Stepwise replacements in an antibody Fv against a bacterial DUF2188 protein

A strand tyrosine, offering both an aromatic face and hydrogen-bonding groups, sat at the centre of the modelled site on the target, a bacterial DUF2188 domain-containing protein. Every structure and binding outcome described here came from computation, not from experiment.

Target sequence: MPYEVYLYSIPKVSDDGKQSIPGPDSKRQEFASVDQARSFVNENKDKYDRIVLMESGGDGQKVVERYVDGNQA

Starting Fv: VH: QVQLQQSGAELVRAGSSVKMSCKASGYSFLLSYINWVKQRPGQGLEWIGYILPVFDYISYNEKFKGKTTLTVDRSSSTAYMQLRSLTSEDAAVYFCAREEVLFIDIGGGLEISWGQGTTLTVSS VL: DIQMTQTTSSLSASLGDRVTISCRASQDISNKLNWYQQKPDGTVKLLIYYASKLHSGVPSRFSGSGSGTDYSLTISNLEHEDIATYFCQQSRYVPSTFGGGTKLEIK

Predicted complex (target, then binder):
Amino acid sequence: MPYEVYLYSIPKVSDDGKQSIPGPDSKRQEFASVDQARSFVNENKDKYDRIVLMESGGDGQKVVERYVDGNQA
Amino acid sequence: QVQLQQSGAELVRAGSSVKMSCKASGYSFLLSYINWVKQRPGQGLEWIGYILPVFDYISYNEKFKGKTTLTVDRSSSTAYMQLRSLTSEDAAVYFCAREEVLFIDIGGGLEISWGQGTTLTVSS
Amino acid sequence: DIQMTQTTSSLSASLGDRVTISCRASQDISNKLNWYQQKPDGTVKLLIYYASKLHSGVPSRFSGSGSGTDYSLTISNLEHEDIATYFCQQSRYVPSTFGGGTKLEIK
């Protein structure tokens, strides 16, 4: 599977001023195509504040796309 | 095999600064959290913060935010921690620890690997 | 900050014994609790994560249990290599915080 999407949970300040890590821990998933990976990003960019799409090959990994607060950076 | 090699022991004068390093070997430096932890004799462990290299995102323990600066050099897979305005309270062993993200479909999981620690001594 | 309390600071046991180390959080941490082993040479390793899940490569004689605010680490069939200090850590809230540690000695 040459494509991976990493979903990062980061702390958020709650109404009482405390920082908590809401929801699930940070996660990753593999995909056969970049289109499948992009669909997965779109499904999750409301839930995760930091997302990176990686491509793996014979030369190692490279960043294809980064998302910050749901927007491609 | 992932390994974290930390820089050697430091003896530094009170009032000055020190910068210590944590060199990772492996392909996932960019994608893993690098945590920093302080251990003073008789006082257990204190979490300083982490950095997520792919975004330069930093989460600090508020107690350390004015004391520390966390950075990375992606080209050398090295994380750095700088401590400023040193006092005797800063004398400790400092660890870096790598926290790796695992697959969703295998129930998730957590991989944490610790460096060997850097001893900091502060002279008056 | 979440206070993590390990009420037993040291304990002494014999080879082959079973010991239980307790850790209490000042509020619910929803099983976001790790157990670490620190050997006398300073080396630190993860044993248990998410309260009860065994980290890869850790012998099955280590186990974790608990929920909410009360957690424990159990070590069965003690061996010489288990001489260490054991720490719990919560990672639900920033700052992440550690228990004070429990030093295990073997007679």
């Amino acid at each position: 599977m040459p494509y991976e999407v990493y979903l990062y949970s980061i702390p958020k300040v709650s109404d009482d001023g405390k920082q908590s890590i809401p929801g699930p821990d940070s996660k990753r998933q593999e995909f056969a195509s970049v289109d499948q990976a992009r669909s997965f990003v779109n499904e999750n960019k409301d839930k995760y504040d930091r997302i990176v799409l990686m491509e793996s090959g014979g030369d190692g990994q490279k960043v294809v796309e980064r998302y910050v607060d749901g927007n491609q950076a | 095999q992932v390994q974290l090699q930390q820089s050697g022991a430091e003896l530094v004068r009170a009032g000055s600064s020190v910068k210590m390093s944590c060199k990772a070997s492996g392909y996932s430096f960019l994608l893993s959290y690098i945590n920093w932890v302080k251990q003073r004799p008789g006082q257990g462990l204190e979490w300083i913060g982490y950095i997520l290299p792919v975004f330069d995102y930093i989460s600090y323990n508020e107690k350390f935010k004015g004391k520390t600066t966390l950075t990375v050099d992606r080209s050398s897979s090295t994380a750095y921690m700088q401590l400023r305005s040193l006092t005797s309270e800063d004398a400790a062993v400092y660890f870096c620890a790598r926290e790796e993200v695992l697959f969703i479909d295998i129930g998730g999981g957590l991989e944490i690997s610790w460096g060997q620690g850097t001893t900091l001594t502060v002279s008056s | 900050d979440i206070q993590m309390t390990q009420t037993t600071s040291s304990l002494s046991a014999s080879l082959g014994d079973r010991v239980t180390i307790s850790c209490r959080a000042s509020q619910d941490i929803s099983n976001k609790l790790n157990w670490y082993q620190q050997k006398p040479d300073g080396t630190v390793k993860l044993l248990i994560y998410y309260a009860s899940k065994l980290h890869s490569g850790v012998p099955s004689r280590f186990s974790g249990s608990g929920s909410g605010t009360d957690y424990s680490l159990t070590i069965s069939n003690l061996e010489h290599e288990d001489i260490a200090t054991y720490f719990c850590q919560q990672s639900r809230y920033v700052p992440s915080t550690f228990g004070g540690g429990t030093k295990l000695e073997i007679k």

Binder residues carry the prefix HC (heavy chain) or LC (light chain), and unprefixed residues belong to the target. Numbering is sequential along each chain. In the starting design, the first lead, CDR-H1 and CDR-H2 surrounded that tyrosine, Y8, while CDR-H3 ran alongside S26 to R28 and CDR-L3 met the loop around S20.

Step 1. HC I104Y/LC S91D replaced a CDR-H3 isoleucine that lay against K27 and R28, pairing backbones with the latter, and a CDR-L3 serine that grazed I21. Upon these replacements, the complex was predicted to form far less readily. The Fv bound in a different orientation, with LC D91 salt-bridged to K18 and HC Y104 lacking a steady partner. Tyrosine may have been too bulky beside the target strand.

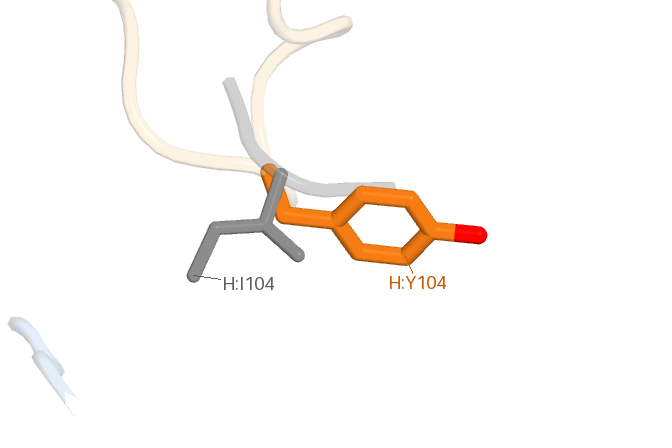
HC I104Y, with the old binder overlaid on the new pose; close-ups show old side chains gray, new ones orange and target residues blue, though none is near enough here. Dashes in these pictures mark polar contacts in a single prediction; the text goes by what most predictions agree on, which may be fewer bonds.

Step 2. HC Y50D/HC S59R changed two CDR-H2 residues that lightly touched P11, the tyrosine also brushing S9 and I10. Introducing them brought a decline in predicted binding. In a different pose, HC D50 held no lasting contact and HC R59 hydrogen-bonded to the Q19 backbone. Charged groups perhaps suited this largely nonpolar patch poorly.

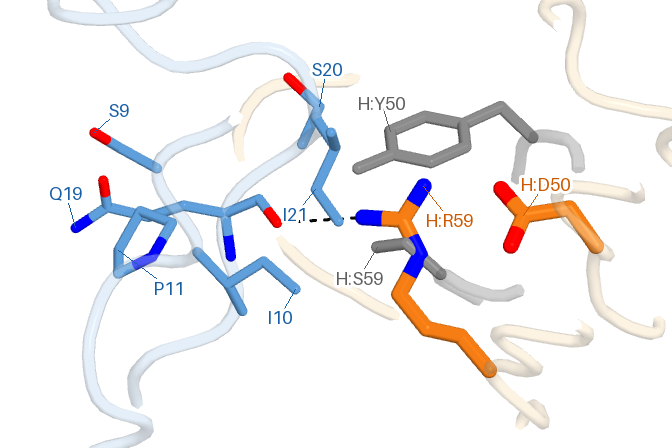
HC Y50D/HC S59R with target S9 to P11 and Q19 to I21.

Step 3. HC L102K/LC S91I altered a CDR-H3 leucine at the fringe of K27 and R28, and the serine near I21. The predicted outcome was a loss of affinity. Neither new residue engaged steadily, and the Fv shifted, parting HC Y33 from Y8 and S26. Repulsion between the lysine and the basic K27 and R28 may have contributed.

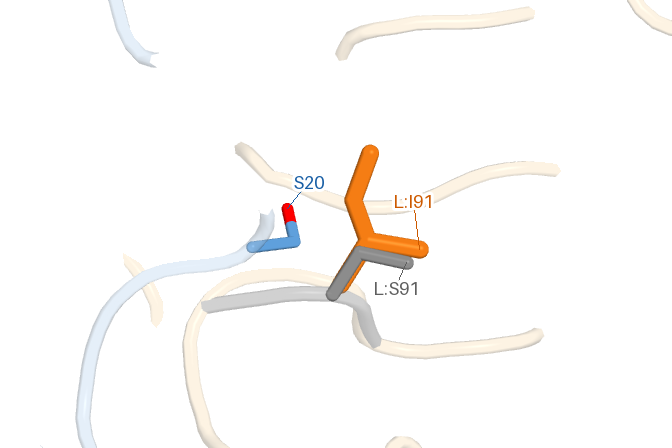
LC S91I with target S20, the old binder overlaid on the new pose.

Step 4. HC F55D/HC I104E replaced the CDR-H2 phenylalanine nestled among Y8, R50, I51, R66 and V68, and the isoleucine beside K27 and R28. Predicted binding by this variant trailed far behind that of the current lead. No reliable pose emerged, so new contacts could not be read, but acids plausibly could not substitute for nonpolar packing, even near basic residues.

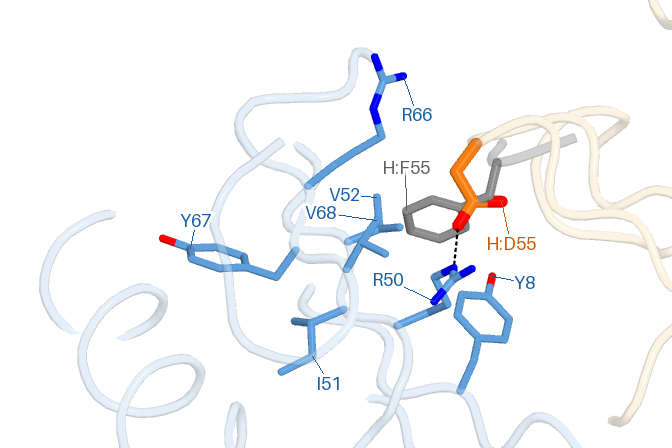
HC F55D with target Y8, R50 to V52 and R66 to V68.

Step 5. HC F55D/LC K32N changed the same phenylalanine and a CDR-L1 lysine that was salt-bridged to D25. With both applied, computed binding was greatly reduced. HC D55 formed a salt bridge with R50 and a hydrogen bond to Y8, but LC N32 lost D25 and the pose shifted. The new polar bonds apparently did not repay the loss of the ring and the original salt bridge.

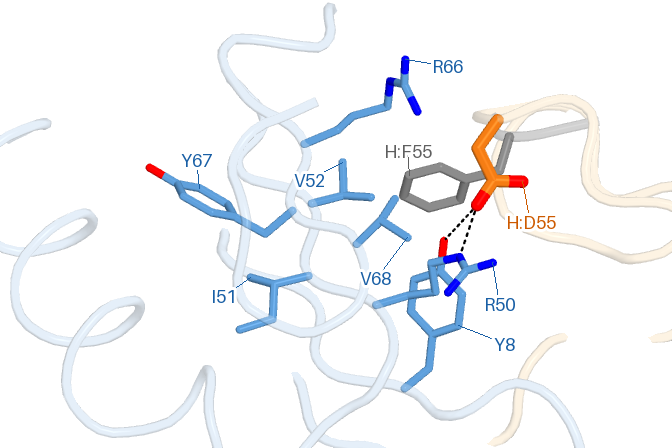
HC F55D among target residues including Y8, R50, R66 and V68.

Step 6. HC Y57F/LC V94T altered a CDR-H2 tyrosine resting on I10 and P11, and a CDR-L3 valine that touched P11 and Q19 and paired backbones with Q19. Upon this change, the modelled complex formed less readily. The pose moved and both residues left P11, with HC F57 keeping I10 and the LC T94 backbone bonding to S20. Either the missing tyrosine hydroxyl or the more polar threonine could have been responsible.

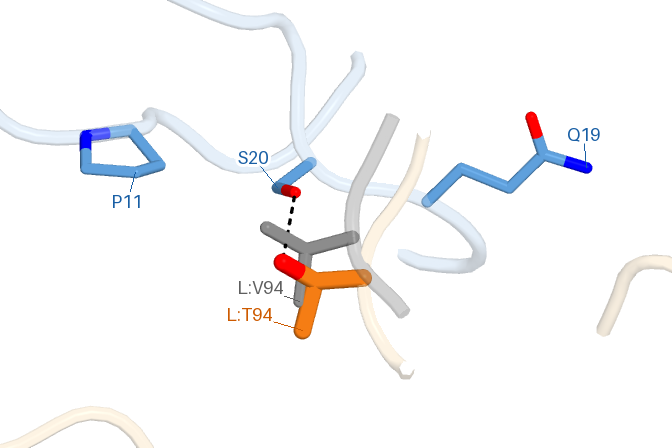
LC V94T with target P11, Q19 and S20.

Step 7. HC I104T/LC V94L replaced the isoleucine along K27 and R28 and the valine at P11 and Q19. Introducing the pair improved predicted binding, and this variant became the current lead. HC T104 lay against R28, while LC L94 kept P11 and bonded to S20 through its backbone. HC F103 took over the backbone pairing with R28, HC D105 salt-bridged K27, and HC Y57 exchanged P11 for R50. The smaller threonine may have let CDR-H3 resettle, although its effect was inseparable from the leucine's.

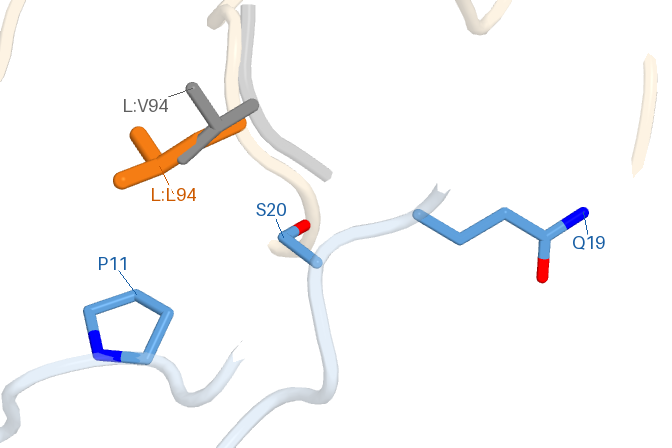
LC V94L with target P11, Q19 and S20.

Step 8. HC V101P/LC R92E changed a CDR-H3 valine then touching S26 and a CDR-L3 arginine resting on P22. The predicted outcome was a gain of affinity, and both replacements joined the current lead. HC P101 reached Y8, LC E92 kept P22, and HC F103 gained Y6 and S26, though its backbone bond to R28 and the K27 salt bridge disappeared. Proline possibly stiffened the loop against Y8, while glutamate may have suited a target loop bearing K18.

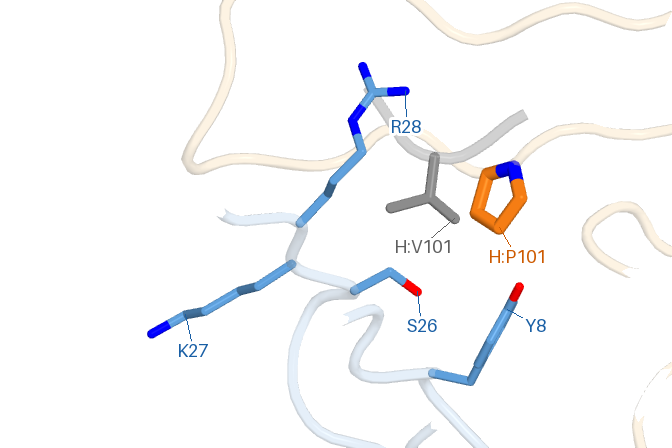
HC V101P with target Y8, S26, K27 and R28.

Step 9. HC L52E/LC E92D replaced a CDR-H2 leucine lying against Y8 and the glutamate on P22. Upon these replacements, the complex was expected to form far less readily. HC E52 hydrogen-bonded to Y8, and LC D92 engaged K18 and the Q19 backbone, but the shifted Fv lost the HC Y33 contact with Y8. Burying a charge beside that ring was probably costly.

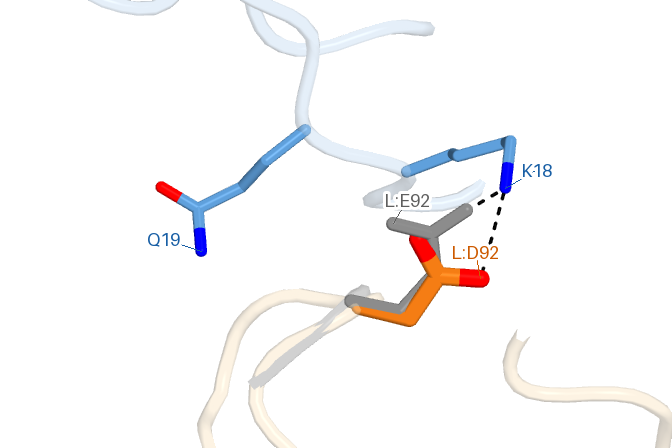
LC E92D with target K18 and Q19, the old binder overlaid on the new pose.

Step 10. HC L52G/HC Y57R changed the leucine on Y8 and the tyrosine spanning I10 and R50. Introducing them caused a steep decline in predicted binding. The Fv could not be placed with confidence, leaving the cause uncertain. Glycine may have left a cavity, and arginine may have repelled R50.

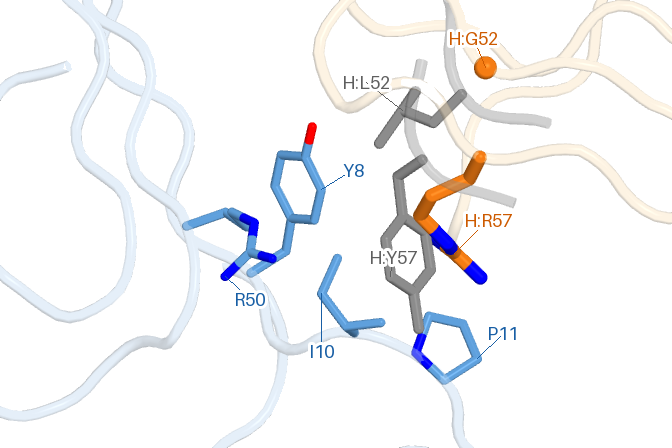
HC L52G/HC Y57R with target Y8, I10, P11 and R50.

Step 11. HC E100Y/HC T104I altered a CDR-H3 glutamate without a steady target partner, and the threonine that now touched D25 and hydrogen-bonded to the S26 backbone. The predicted outcome was a large loss of affinity. HC Y100 only grazed Y6, HC I104 moved onto K27 without the S26 bonds, and HC P101 left Y8. The threonine hydroxyl may have anchored the loop, or the added tyrosine may have distorted it.

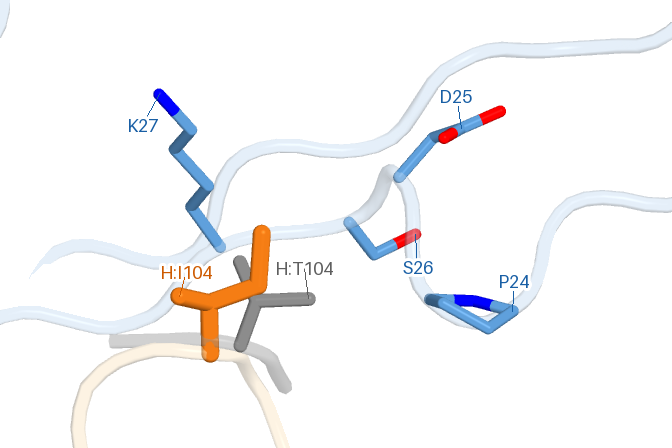
HC T104I with target P24 to K27.

Step 12. HC L31N/HC L52W replaced the CDR-H1 leucine that covered Y6 and M54 and bonded to Y8 through its backbone, and the CDR-H2 leucine on Y8. Computed binding by this variant fell far short of the current lead's. HC N31 kept Y6 and hydrogen-bonded to Y8 but lost M54, while HC W52 spread across Y8, I10 and R50. The pose shifted and HC Y33 lost Y8 and S9, suggesting that tryptophan crowded its neighbours.

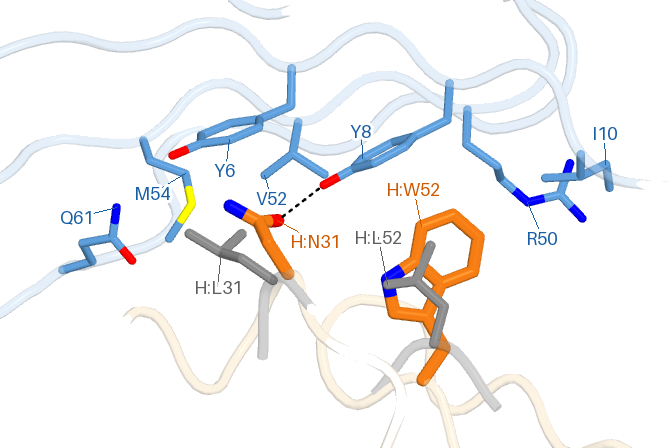
HC L31N/HC L52W with target residues including Y6, Y8, I10, R50 and M54.

Step 13. HC L31F/HC Y57F changed the leucine over Y6 and M54 and the tyrosine on I10 and R50. With both applied, predicted binding was sharply reduced. HC F31 kept the leucine's contacts and added V63, whereas HC F57 lost R50 and LC L94 lost its bond to S20. These modest changes did not explain so large a drop.

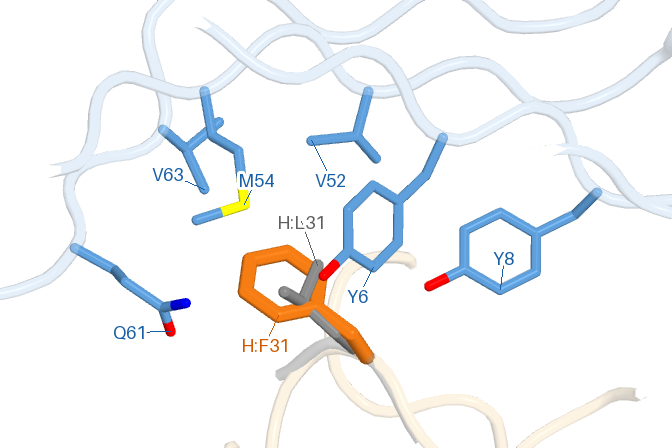
HC L31F with target residues including Y6, Y8, M54 and V63.

Step 14. HC S28Y/HC Y57T replaced a CDR-H1 serine hydrogen-bonded to Q61, and again the tyrosine on I10 and R50. Upon this change, the modelled complex formed much less readily. HC Y28 leaned on Q61 without the hydrogen bond, HC T57 bonded to R50 but lost I10, and HC Y33 released S9. Threonine was probably too short to span both partners.

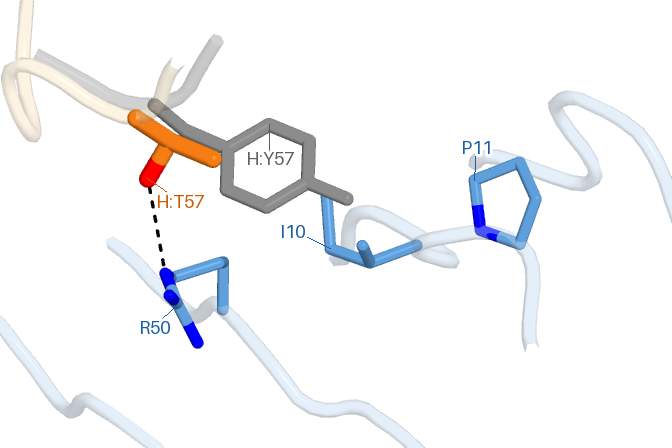
HC Y57T with target I10, P11 and R50.

Step 15. HC Y33H/LC L94P altered the CDR-H1 tyrosine that pressed on Y8 and hydrogen-bonded to the S9 backbone, and the leucine at P11 and S20. Introducing them lowered predicted binding. LC P94 preserved the leucine's contacts, whereas HC H33 merely brushed Y8 and lost S9. The histidine's shorter reach seemed the likelier cause, though it was not tested alone.

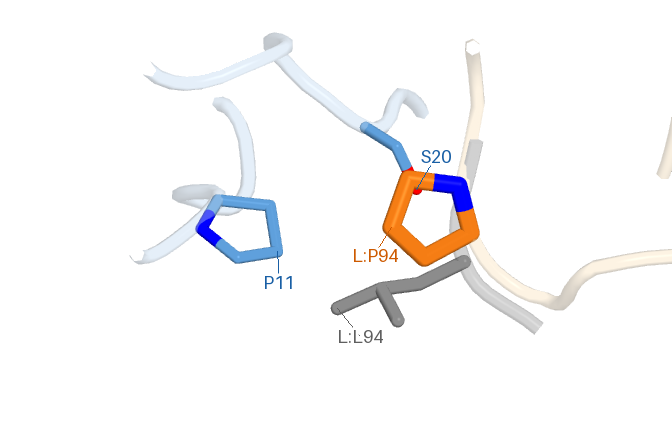
LC L94P with target P11 and S20.

Step 16. HC Y33Q/HC L52V changed two residues lying against Y8, the tyrosine also bonding to S9. The predicted outcome was a large loss of affinity. In a shifted pose, HC Q33 only skimmed P22 and HC V52 had no stable contact. The smaller side chains presumably left Y8 poorly enclosed.

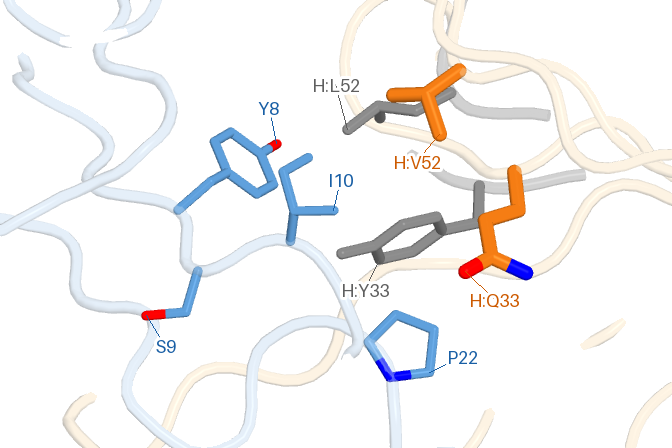
HC Y33Q/HC L52V with target Y8, S9, I10 and P22.

Step 17. HC Y57D/HC P101T replaced the tyrosine on I10 and R50 and the proline on Y8. Modelled binding by this variant lagged far behind that of the current lead. HC D57 salt-bridged R50 but lost I10, HC T101 only grazed S26, and HC F103 left Y6 and R28 as the pose moved. A new salt bridge again appeared unable to offset lost packing.

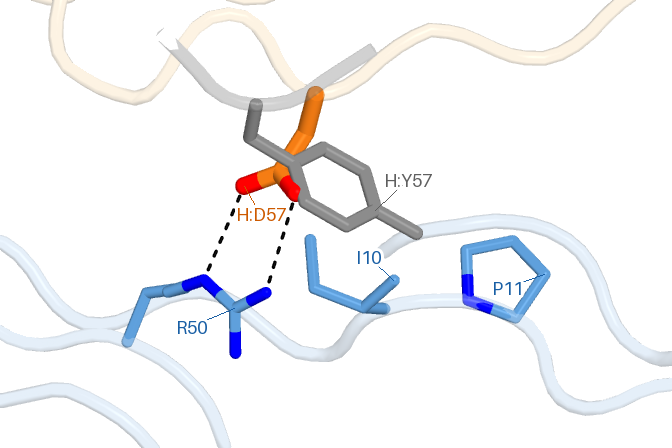
HC Y57D with target I10, P11 and R50.

Step 18. HC L31N/HC I34M changed the leucine over Y6 and M54 and a CDR-H1 isoleucine with no persistent target contact. With both applied, expected binding was reduced. HC N31 kept Y6 and added a hydrogen bond to Y8 but lost M54, HC M34 stayed unengaged, and HC Y33 no longer rested on Y8. Asparagine probably suited the nonpolar M54 poorly, though an indirect effect of the new methionine remained possible.

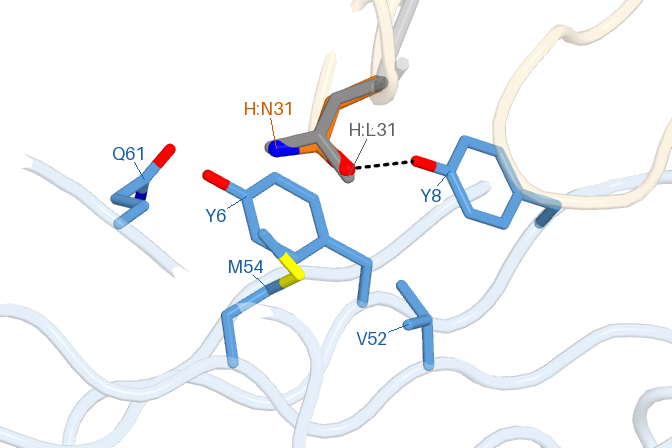
HC L31N with target Y6, Y8, V52, M54 and Q61.

The best design was the lead from step 8, carrying HC V101P/HC I104T/LC R92E/LC V94L. It was predicted to bind far better than the starting Fv, through a confidently modelled interface.

Final Fv: VH: QVQLQQSGAELVRAGSSVKMSCKASGYSFLLSYINWVKQRPGQGLEWIGYILPVFDYISYNEKFKGKTTLTVDRSSSTAYMQLRSLTSEDAAVYFCAREEPLFTDIGGGLEISWGQGTTLTVSS VL: DIQMTQTTSSLSASLGDRVTISCRASQDISNKLNWYQQKPDGTVKLLIYYASKLHSGVPSRFSGSGSGTDYSLTISNLEHEDIATYFCQQSEYLPSTFGGGTKLEIK

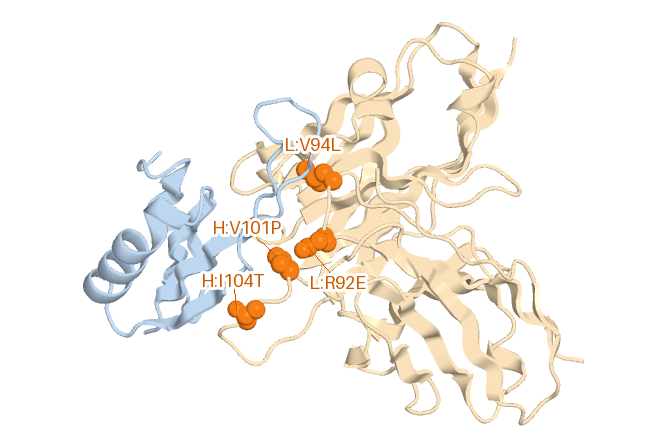
The final complex, with the target pale blue, the binder pale orange and side chains that differ from the start as orange spheres.

Because replacements always came in pairs, the preferences of single positions remained inferences. The predictions favored a snug, largely nonpolar enclosure of Y8: tyrosine at HC 33, leucine at HC 52, proline at HC 101, and phenylalanine at HC 55, which also reached R50, R66 and V68. On the flanks, they favored leucine at HC 31 over Y6 and M54, and tyrosine at HC 57 across I10 and R50. The best design also placed an aromatic ring at HC 103 between Y6 and R28, a small hydroxyl-bearing residue at HC 104 beside the S26 backbone, glutamate at LC 92 on P22, and leucine at LC 94 on P11. The predictions argued against charging, shrinking or enlarging HC 52, placing bulk or an acid at HC 104, and trading aromatic packing for a salt bridge to R50.